# A helical minibinder against an oyster C-type lectin domain

The site on this C-type lectin domain-containing protein, from the oyster family Ostreidae, mixes oily and polar chemistry. Aromatic and aliphatic side chains lie beside histidines, charged groups and loop backbone. A binder has to cover the first kind without depriving the second of water or hydrogen-bond partners.

Target sequence: MTNKFAFVVVVWVCMTIQVYSARCHVGWIRFQNKCYWFSHDSRPWGEAEGIVSVFHSKLAEPMTEAESNFLISHSQIQPSDYWIGISDMIEEGRWIYSSNQNVIQMNGWAPGEPNGHTGENCVQLRSGVHGKWIDIGCGQNYRIICEAKVKEIDGIIG

Starting binder, 66 residues: NMPLEQFESKFAEAMWDKLAPDIKKEGGSGGEAARRRRNYAASFMYKNALQDYEEQQAEYERQQQQ

A model of the two together, with the target as the first chain:
């Protein structure tokens, strides 16, 4: 075969490219076992959740300090405010992840937060406090952080 | 650097991967509300992905001029 060497090189490059692109779709950013997408347009929290659910995804749910630091780092390159998947709409003062209704498992609150009243049931990463969480009214427009699990490919690619 | 046509092809592929299971389950004629939700969400994603693409192309072009 005249191209045995070329075939091996092509397969290796394709395997490398597939590993990076096959784990997250174009435009999504990988961190650990999740893919994240950061919007430029803003929506109310409920619309944001509706949009991401169409793609079988969810608003970002920071569960570890490492995940939180990654989200802060990307959200603050050009600082902006982003909705995340935490609310107390079901029970005031009980902050839960939207996807599974479990109580949040880390403390990402800005100093003095949460400080809202009954009408401030949604959580955003706030640029003015270096991407830490604040509670605010769910009807306001903020950008969206969407997350999905890295798609596990049936076996290792290649 | 990626031509616009290639970007749009990759975006459409990603959208189809996300939406096809629901569309096939609906038989291609699902409820108008479901179709509107998909179109709205896809348009939102496309607008945002296009903005990212345009910013990346502008950065690539600046680097080519240096």
């Amino acid at each position: 075969m005249t191209n045995k060497f070329a075939f091996v090189v092509v397969v290796w490059v394709c395997m490398t490219i597939q590993v990076y692109s096959a784990r997250c779709h174009v435009g999504w950013i990988r961190f650990q076992n999740k893919c994240y997408w950061f919007s430029h347009d803003s929506r109310p929290w409920g619309e944001a959740e509706g949009i991401v659910s169409v793609f079988h995804s969810k608003l970002a749910e920071p569960m570890t300090e490492a995940e939180s630091n990654f989200l802060i780092s990307h959200s603050q390159i050009q600082p902006s405010d982003y909705w995340i998947g935490i609310s107390d709409m079901i029970e005031e003062g009980r902050w839960i992840y939207s996807s599974n209704q479990n109580v949040i498992q880390m403390n990402g609150w800005a100093p003095g937060e949460p400080n809202g009243h009954t009408g401030e049931n949604c959580v955003q990463l706030r640029s003015g406090v270096h991407g830490k969480w604040i509670d605010i009214g769910c009807g306001q427009n903020y950008r969206i952080i969407c997350e999905a699990k890295v798609k596990e490919i049936d076996g290792i690619i290649g | 650097n990626m031509p616009l046509e290639q970007f749009e092809s990759k975006f459409a592929e990603a959208m189809w991967d996300k939406l096809a299971p629901d569309i096939k389950k609906e038989g291609g004629s699902g409820g108008e509300a479901a179709r509107r939700r998909r179109n709205y969400a896809a348009s939102f994603m496309y607008k945002n992905a296009l903005q990212d693409y345009e910013e990346q192309q502008a950065e690539y072009e600046r680097q080519q001029q240096q």

All structures and outcomes here come from computation, and nothing was measured. Each mutant is built from and compared with the parent sequence, meaning the best design up to that point. Mutations always refer to the binder.

## Helix 1 and the target's His25 and Phe55

What does Asp17Asn do in helix 1?

Prediction: Affinity falls, and Asp17 stays. The aspartate only grazes the target's His25, while the asparagine brushes Asp154 and Gly155 instead. The mutation keeps the shape and removes a negative charge, so the charge may matter, but such faint contacts explain little.

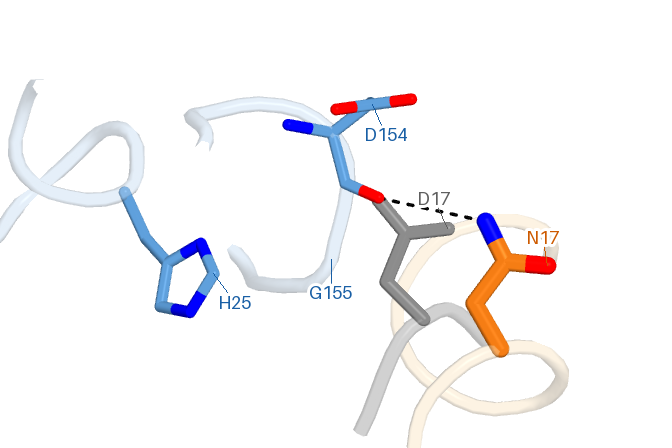
Asp17Asn near the target's His25, Asp154 and Gly155, with the old side chain gray, the new one orange and target residues blue, as in all close-ups. The close-ups each come from a single predicted structure, whose polar contacts are dashed; the description keeps to bonds found in a majority of the models.

How does Met15Ser fare on the same helix?

Prediction: It is very harmful and is discarded. Met15 rests against the target's Phe55, whereas the mutant cannot be placed with confidence. A short, polar serine probably leaves uncovered a ring that the methionine could reach.

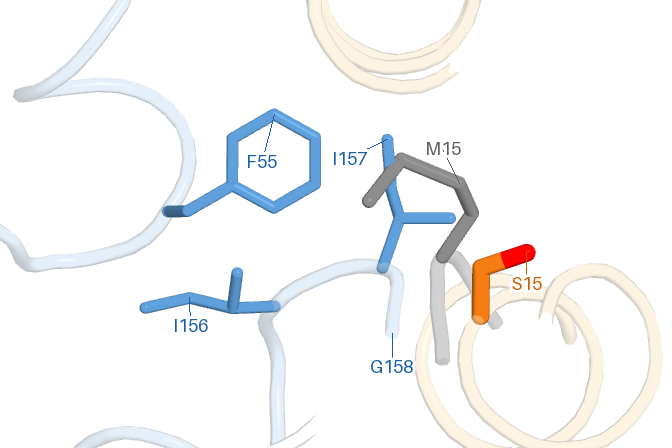
Met15Ser with the target's Phe55, Ile156, Ile157 and Gly158.

## The two helices around the target's Val54 and Phe55

What follows from Ala41Lys in helix 2?

Prediction: Affinity drops steeply, so the parent sequence stands. Ala41 nestles against the target's Ile51, Val54 and Phe55, and no reliable complex emerges with lysine. This hydrophobic spot seems to suit a methyl group better than a longer chain with a polar end.

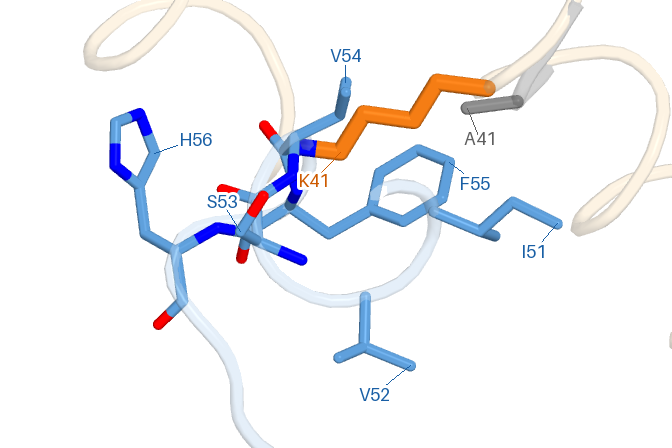
Ala41Lys, laid onto the parent's pose, with the target's Ile51 through His56.

What is the effect of Lys18Phe/Ala41Asn/Phe44Gln, which spans both helices?

Prediction: The combination is strongly harmful and is dropped. In the parent, Lys18 lies against the target's His25 and Phe55, Ala41 fills its hydrophobic spot, and Phe44 spreads over Trp37, Ser39, Asp41, Arg43, Ile51 and Ile144. The mutant's position is uncertain. Putting polar amides at 41 and 44 is a plausible cause, but the three mutations cannot be judged separately.

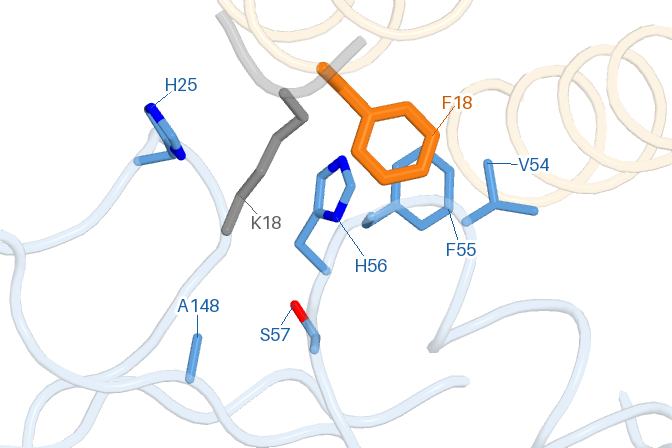
Lys18Phe, laid onto the parent's pose, with the target's His25, Val54, Phe55, His56, Ser57 and Ala148.

And Arg37Tyr, earlier in helix 2?

Prediction: Affinity falls sharply, and the arginine is retained. Arg37 hardly reaches the target's Val54, yet the tyrosine mutant has no dependable binding arrangement. That light contact does not explain the loss, though the positive charge may play a part.

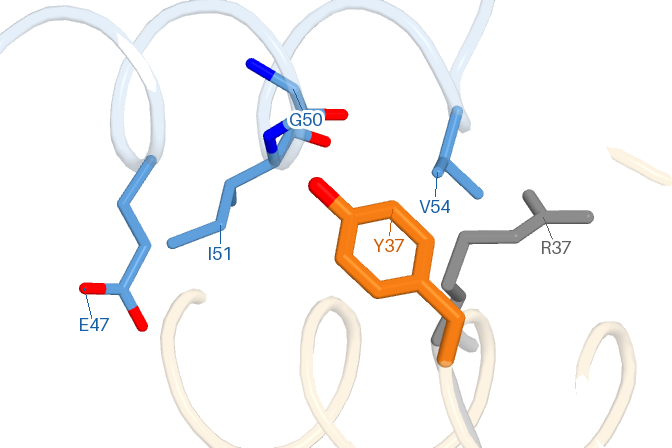
Arg37Tyr with the target's Glu47, Gly50, Ile51 and Val54.

What does Met45Lys do to the same helix?

Prediction: It does great harm and is not kept. Met45 lies against the target's Trp37 and Phe55, and the lysine mutant finds no convincing placement. Both side chains are long and flexible, but lysine ends in a charge that is costly to remove from water. The site probably needs a nonpolar side chain that also fits between the rings.

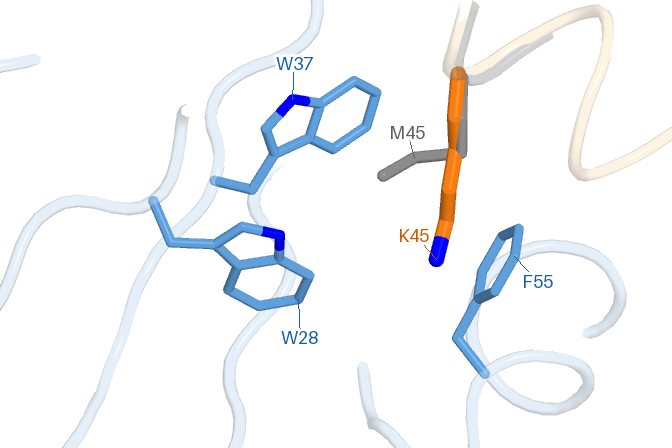
Met45Lys, laid onto the parent's pose, with the target's Trp28, Trp37 and Phe55.

Back in helix 1, how does Met15Phe compare with the parent sequence?

Prediction: Affinity is lower, so Met15 remains. Phenylalanine meets the target's Phe55 just as methionine does, and the contacts alone do not account for the difference. A rigid ring may adapt to this surface less well than a flexible chain.

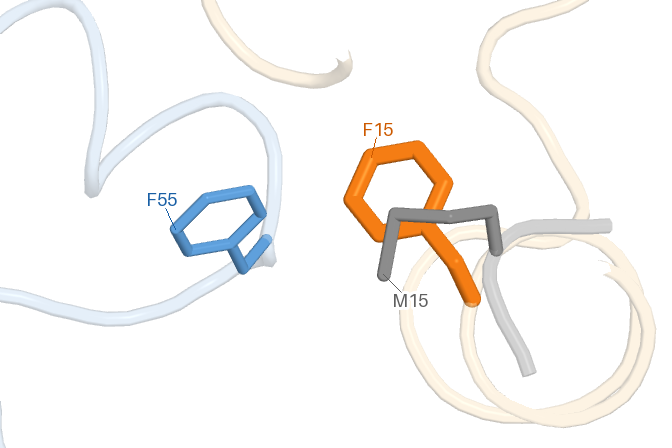
Met15Phe beside the target's Phe55, with the old binder laid onto the new pose.

What about Met15Tyr?

Prediction: This mutation is harmful and is set aside. Methionine's contact with the target's Phe55 gives way to a complex too uncertain to interpret. Taken with serine and phenylalanine, the result suggests that position 15 needs reach, nonpolar character and flexibility together.

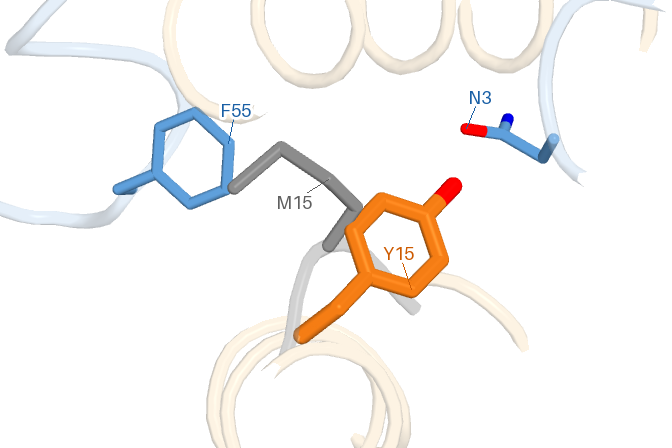
Met15Tyr with the target's Asn3 and Phe55.

## The target's His25 to Trp28 loop and the Val54 edge

What happens with Ala14Met in helix 1?

Prediction: Affinity rises, and Met14 enters the parent sequence. Alanine touches only the target's His25, while methionine keeps that contact and extends to Trp28, plausibly burying more aromatic surface. Nearby, binder Asp17 gains a salt bridge to the target's Lys151. Binder Lys18 leaves His25 and forms a hydrogen bond with Ser57, so the benefit may be spread over several residues.

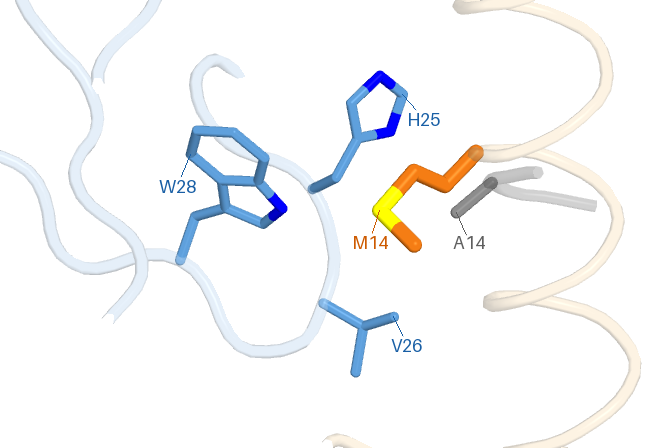
Ala14Met with the target's His25, Val26 and Trp28.

How does Arg38Asp play out in helix 2?

Prediction: Affinity declines, and Arg38 is kept. The arginine only skims the target's Val54, whereas the aspartate sits against it. Binder Arg37 also settles onto Val54, Tyr40 packs against the target's Glu47, and Lys18 gains a backbone hydrogen bond with the target's His56. These added contacts do not explain a loss. Pressing a carboxylate against a nonpolar valine may cost more than they return.

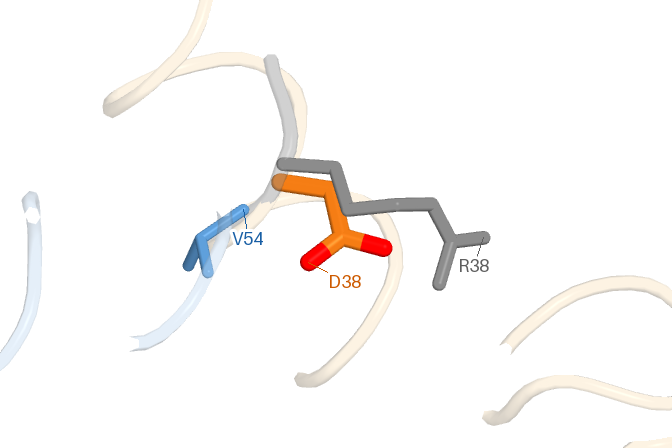
Arg38Asp beside the target's Val54.

What does Ala49Leu do further along helix 2?

Prediction: It is helpful and joins the parent sequence. Ala49 has no consistent contact with the target, but leucine reaches Gly27 and Trp37. Binder Tyr40 also gains packing against the target's Glu47. As at position 14, a longer side chain appears to bridge a gap that alanine leaves open.

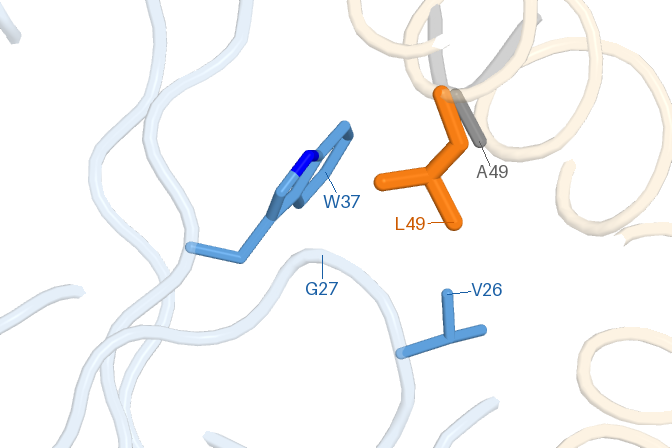
Ala49Leu with the target's Val26, Gly27 and Trp37.

What is the result of Lys10Glu/Lys18Phe/Leu49Gln?

Prediction: Affinity rises, and all three mutations are carried forward. Glu10 lies against the target's Val26, as the lysine did. Phe18 gives up lysine's hydrogen bond to Ser57, keeps Phe55 and adds His25 and Trp28, a cluster of rings well suited to an aromatic partner. Gln49 loses leucine's contact with Gly27 but stays on Trp37, and its amide forms a hydrogen bond with the backbone of Val26. Elsewhere, binder Asp17 loses a hydrogen bond to His25, and Leu19 comes away from Val54.

No single mutation can take the credit. Lys18Phe also appeared in the earlier triple mutant, which shows how little a combined result says about one member.

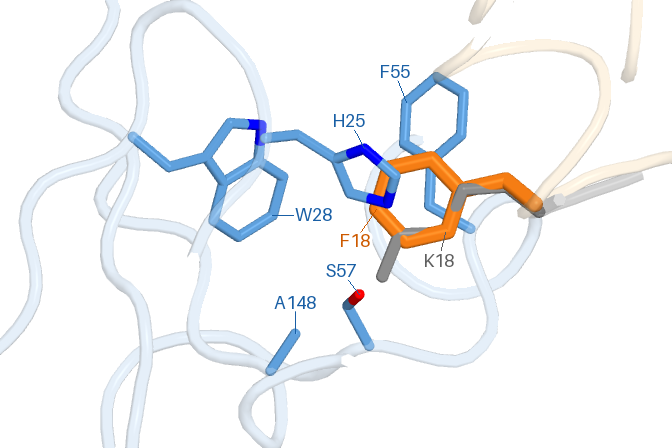
Lys18Phe with the target's His25, Trp28, Phe55, Ser57 and Ala148.

## The target's Ser39 to Asp41 loop

How does Asn48Pro affect helix 2?

Prediction: Affinity falls a long way, and Asn48 stays. The asparagine lies against the target's Trp37, Ser39 and Asp41. It forms hydrogen bonds with the backbone of His40 and Asp41, as well as the Asp41 side chain. The proline mutant has no trustworthy pose. Proline cannot reproduce those bonds and tends to bend helices, and either could be responsible.

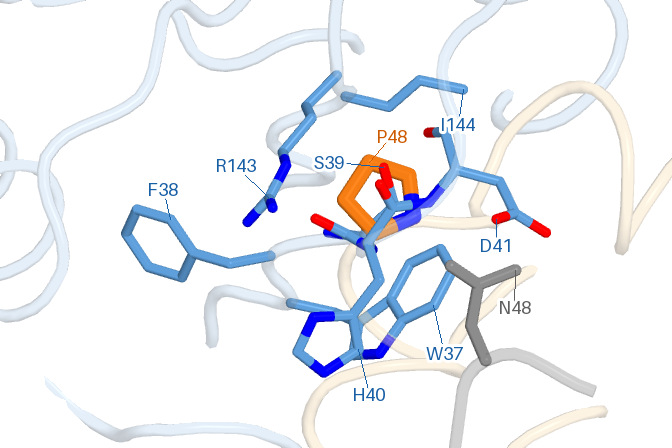
Asn48Pro, laid onto the parent's pose, with the target's Trp37 through Asp41, Arg143 and Ile144.

## The rim and the target's aromatic rings

What comes of Glu10Phe/Asp17His/Arg37Met?

Prediction: The set is severely harmful and is rejected. In the parent, Glu10 touches the target's Val26, Asp17 lies on His25 and pairs with Lys151, and Arg37 grazes Val54. The mutant cannot be positioned reliably. Histidine cannot supply aspartate's negative charge, and the earlier losses at 17 and 37 also removed charges, but the blame cannot be assigned to one position.

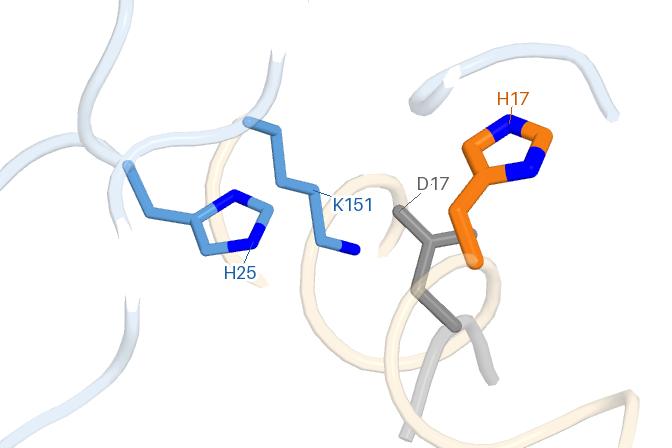
Asp17His with the target's His25 and Lys151.

How does Phe11Tyr/Met14Phe/Phe18Leu fare in helix 1?

Prediction: Affinity is much lower, and the parent sequence is unchanged. Position 11 makes only glancing contact with the target's Val26 before and after, and Phe14 meets His25 and Trp28 as methionine did. Leu18 keeps Phe55 but loses His25 and Trp28, turning instead to His56, with which it makes a backbone hydrogen bond. Binder Asp17 loses both its His25 contact and its salt bridge to Lys151. A poorer fit around His25 may be the cause, though no mutation is isolated.

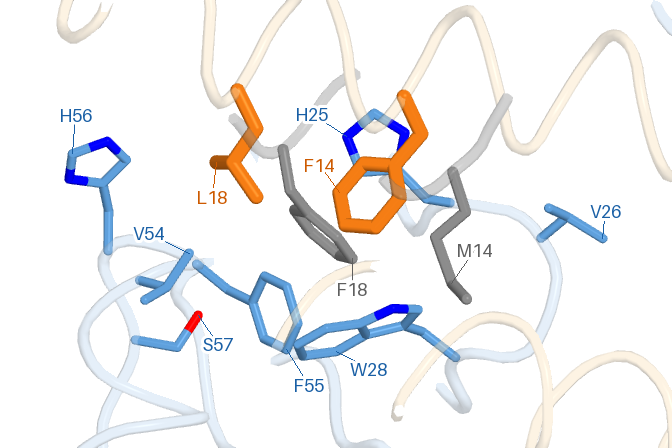
Phe18Leu and Met14Phe with the target's His25, Val26, Trp28 and Val54 through Ser57.

What does Met45Trp do in helix 2?

Prediction: It is highly harmful, so Met45 remains. In this parent, methionine touches the target's Trp28, Trp37 and Phe55. Tryptophan keeps these and adds Cys146, so lost contacts are not the explanation. The bulky indole may crowd a space that methionine fits. Together with the lysine result, this suggests that both shape and nonpolar character matter here.

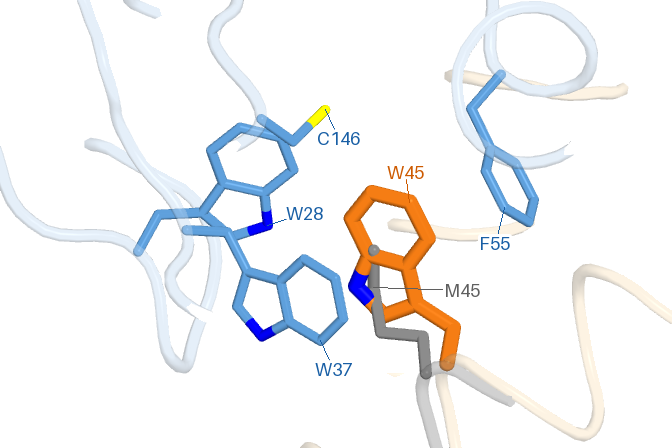
Met45Trp with the target's Trp28, Trp37, Phe55 and Cys146.

## What this target wants from a binder

The best design carries Lys10Glu/Ala14Met/Lys18Phe/Ala49Gln. Its predicted affinity is far above that of the starting binder, and its interface is modelled with confidence.

Final sequence: NMPLEQFESEFAEMMWDFLAPDIKKEGGSGGEAARRRRNYAASFMYKNQLQDYEEQQAEYERQQQQ

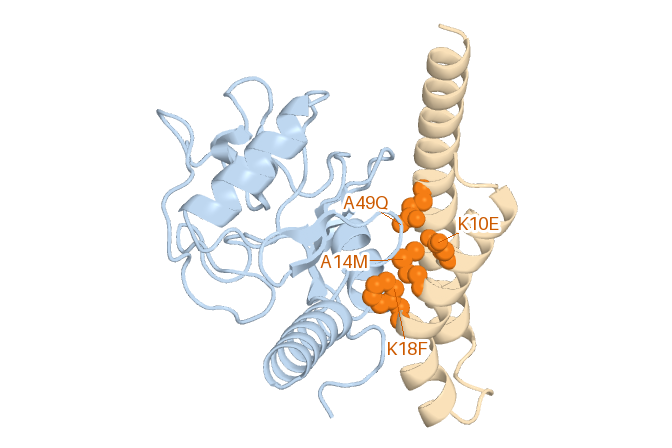
The whole final complex, with the target pale blue, the binder pale orange and the side chains that differ from the start as orange spheres.

The predictions favor a closely fitted nonpolar center. In the binder, that means flexible methionines at 15 and 45 against the target's Phe55 and neighboring rings, and a small alanine at 41 against Ile51, Val54 and Phe55. Phe44 covers a broad patch that includes Trp37 and Ile144, although it was never mutated alone.

They also favor reaching the target's His25 to Trp28 loop. Methionine at 14 and leucine at 49 each improve on alanine, while Phe18, Gln49 and Glu10 are supported only as a group.

Around this center, the favored design keeps matched polar partners: Asn48 for the backbone of the target's His40 and Asp41, and Asp17 for Lys151. Binder Tyr40 forms hydrogen bonds with the target's Arg43 and Glu47, Asp22 with His56, and Asp52 with His40, but these positions were not varied.

The predictions argue against lysine at 41 or 45, serine or aromatic rings at 15, tryptophan at 45 and proline at 48. They also discourage removing the charges at 17 and 37 or reversing the one at 38, even where those residues make little contact with the target.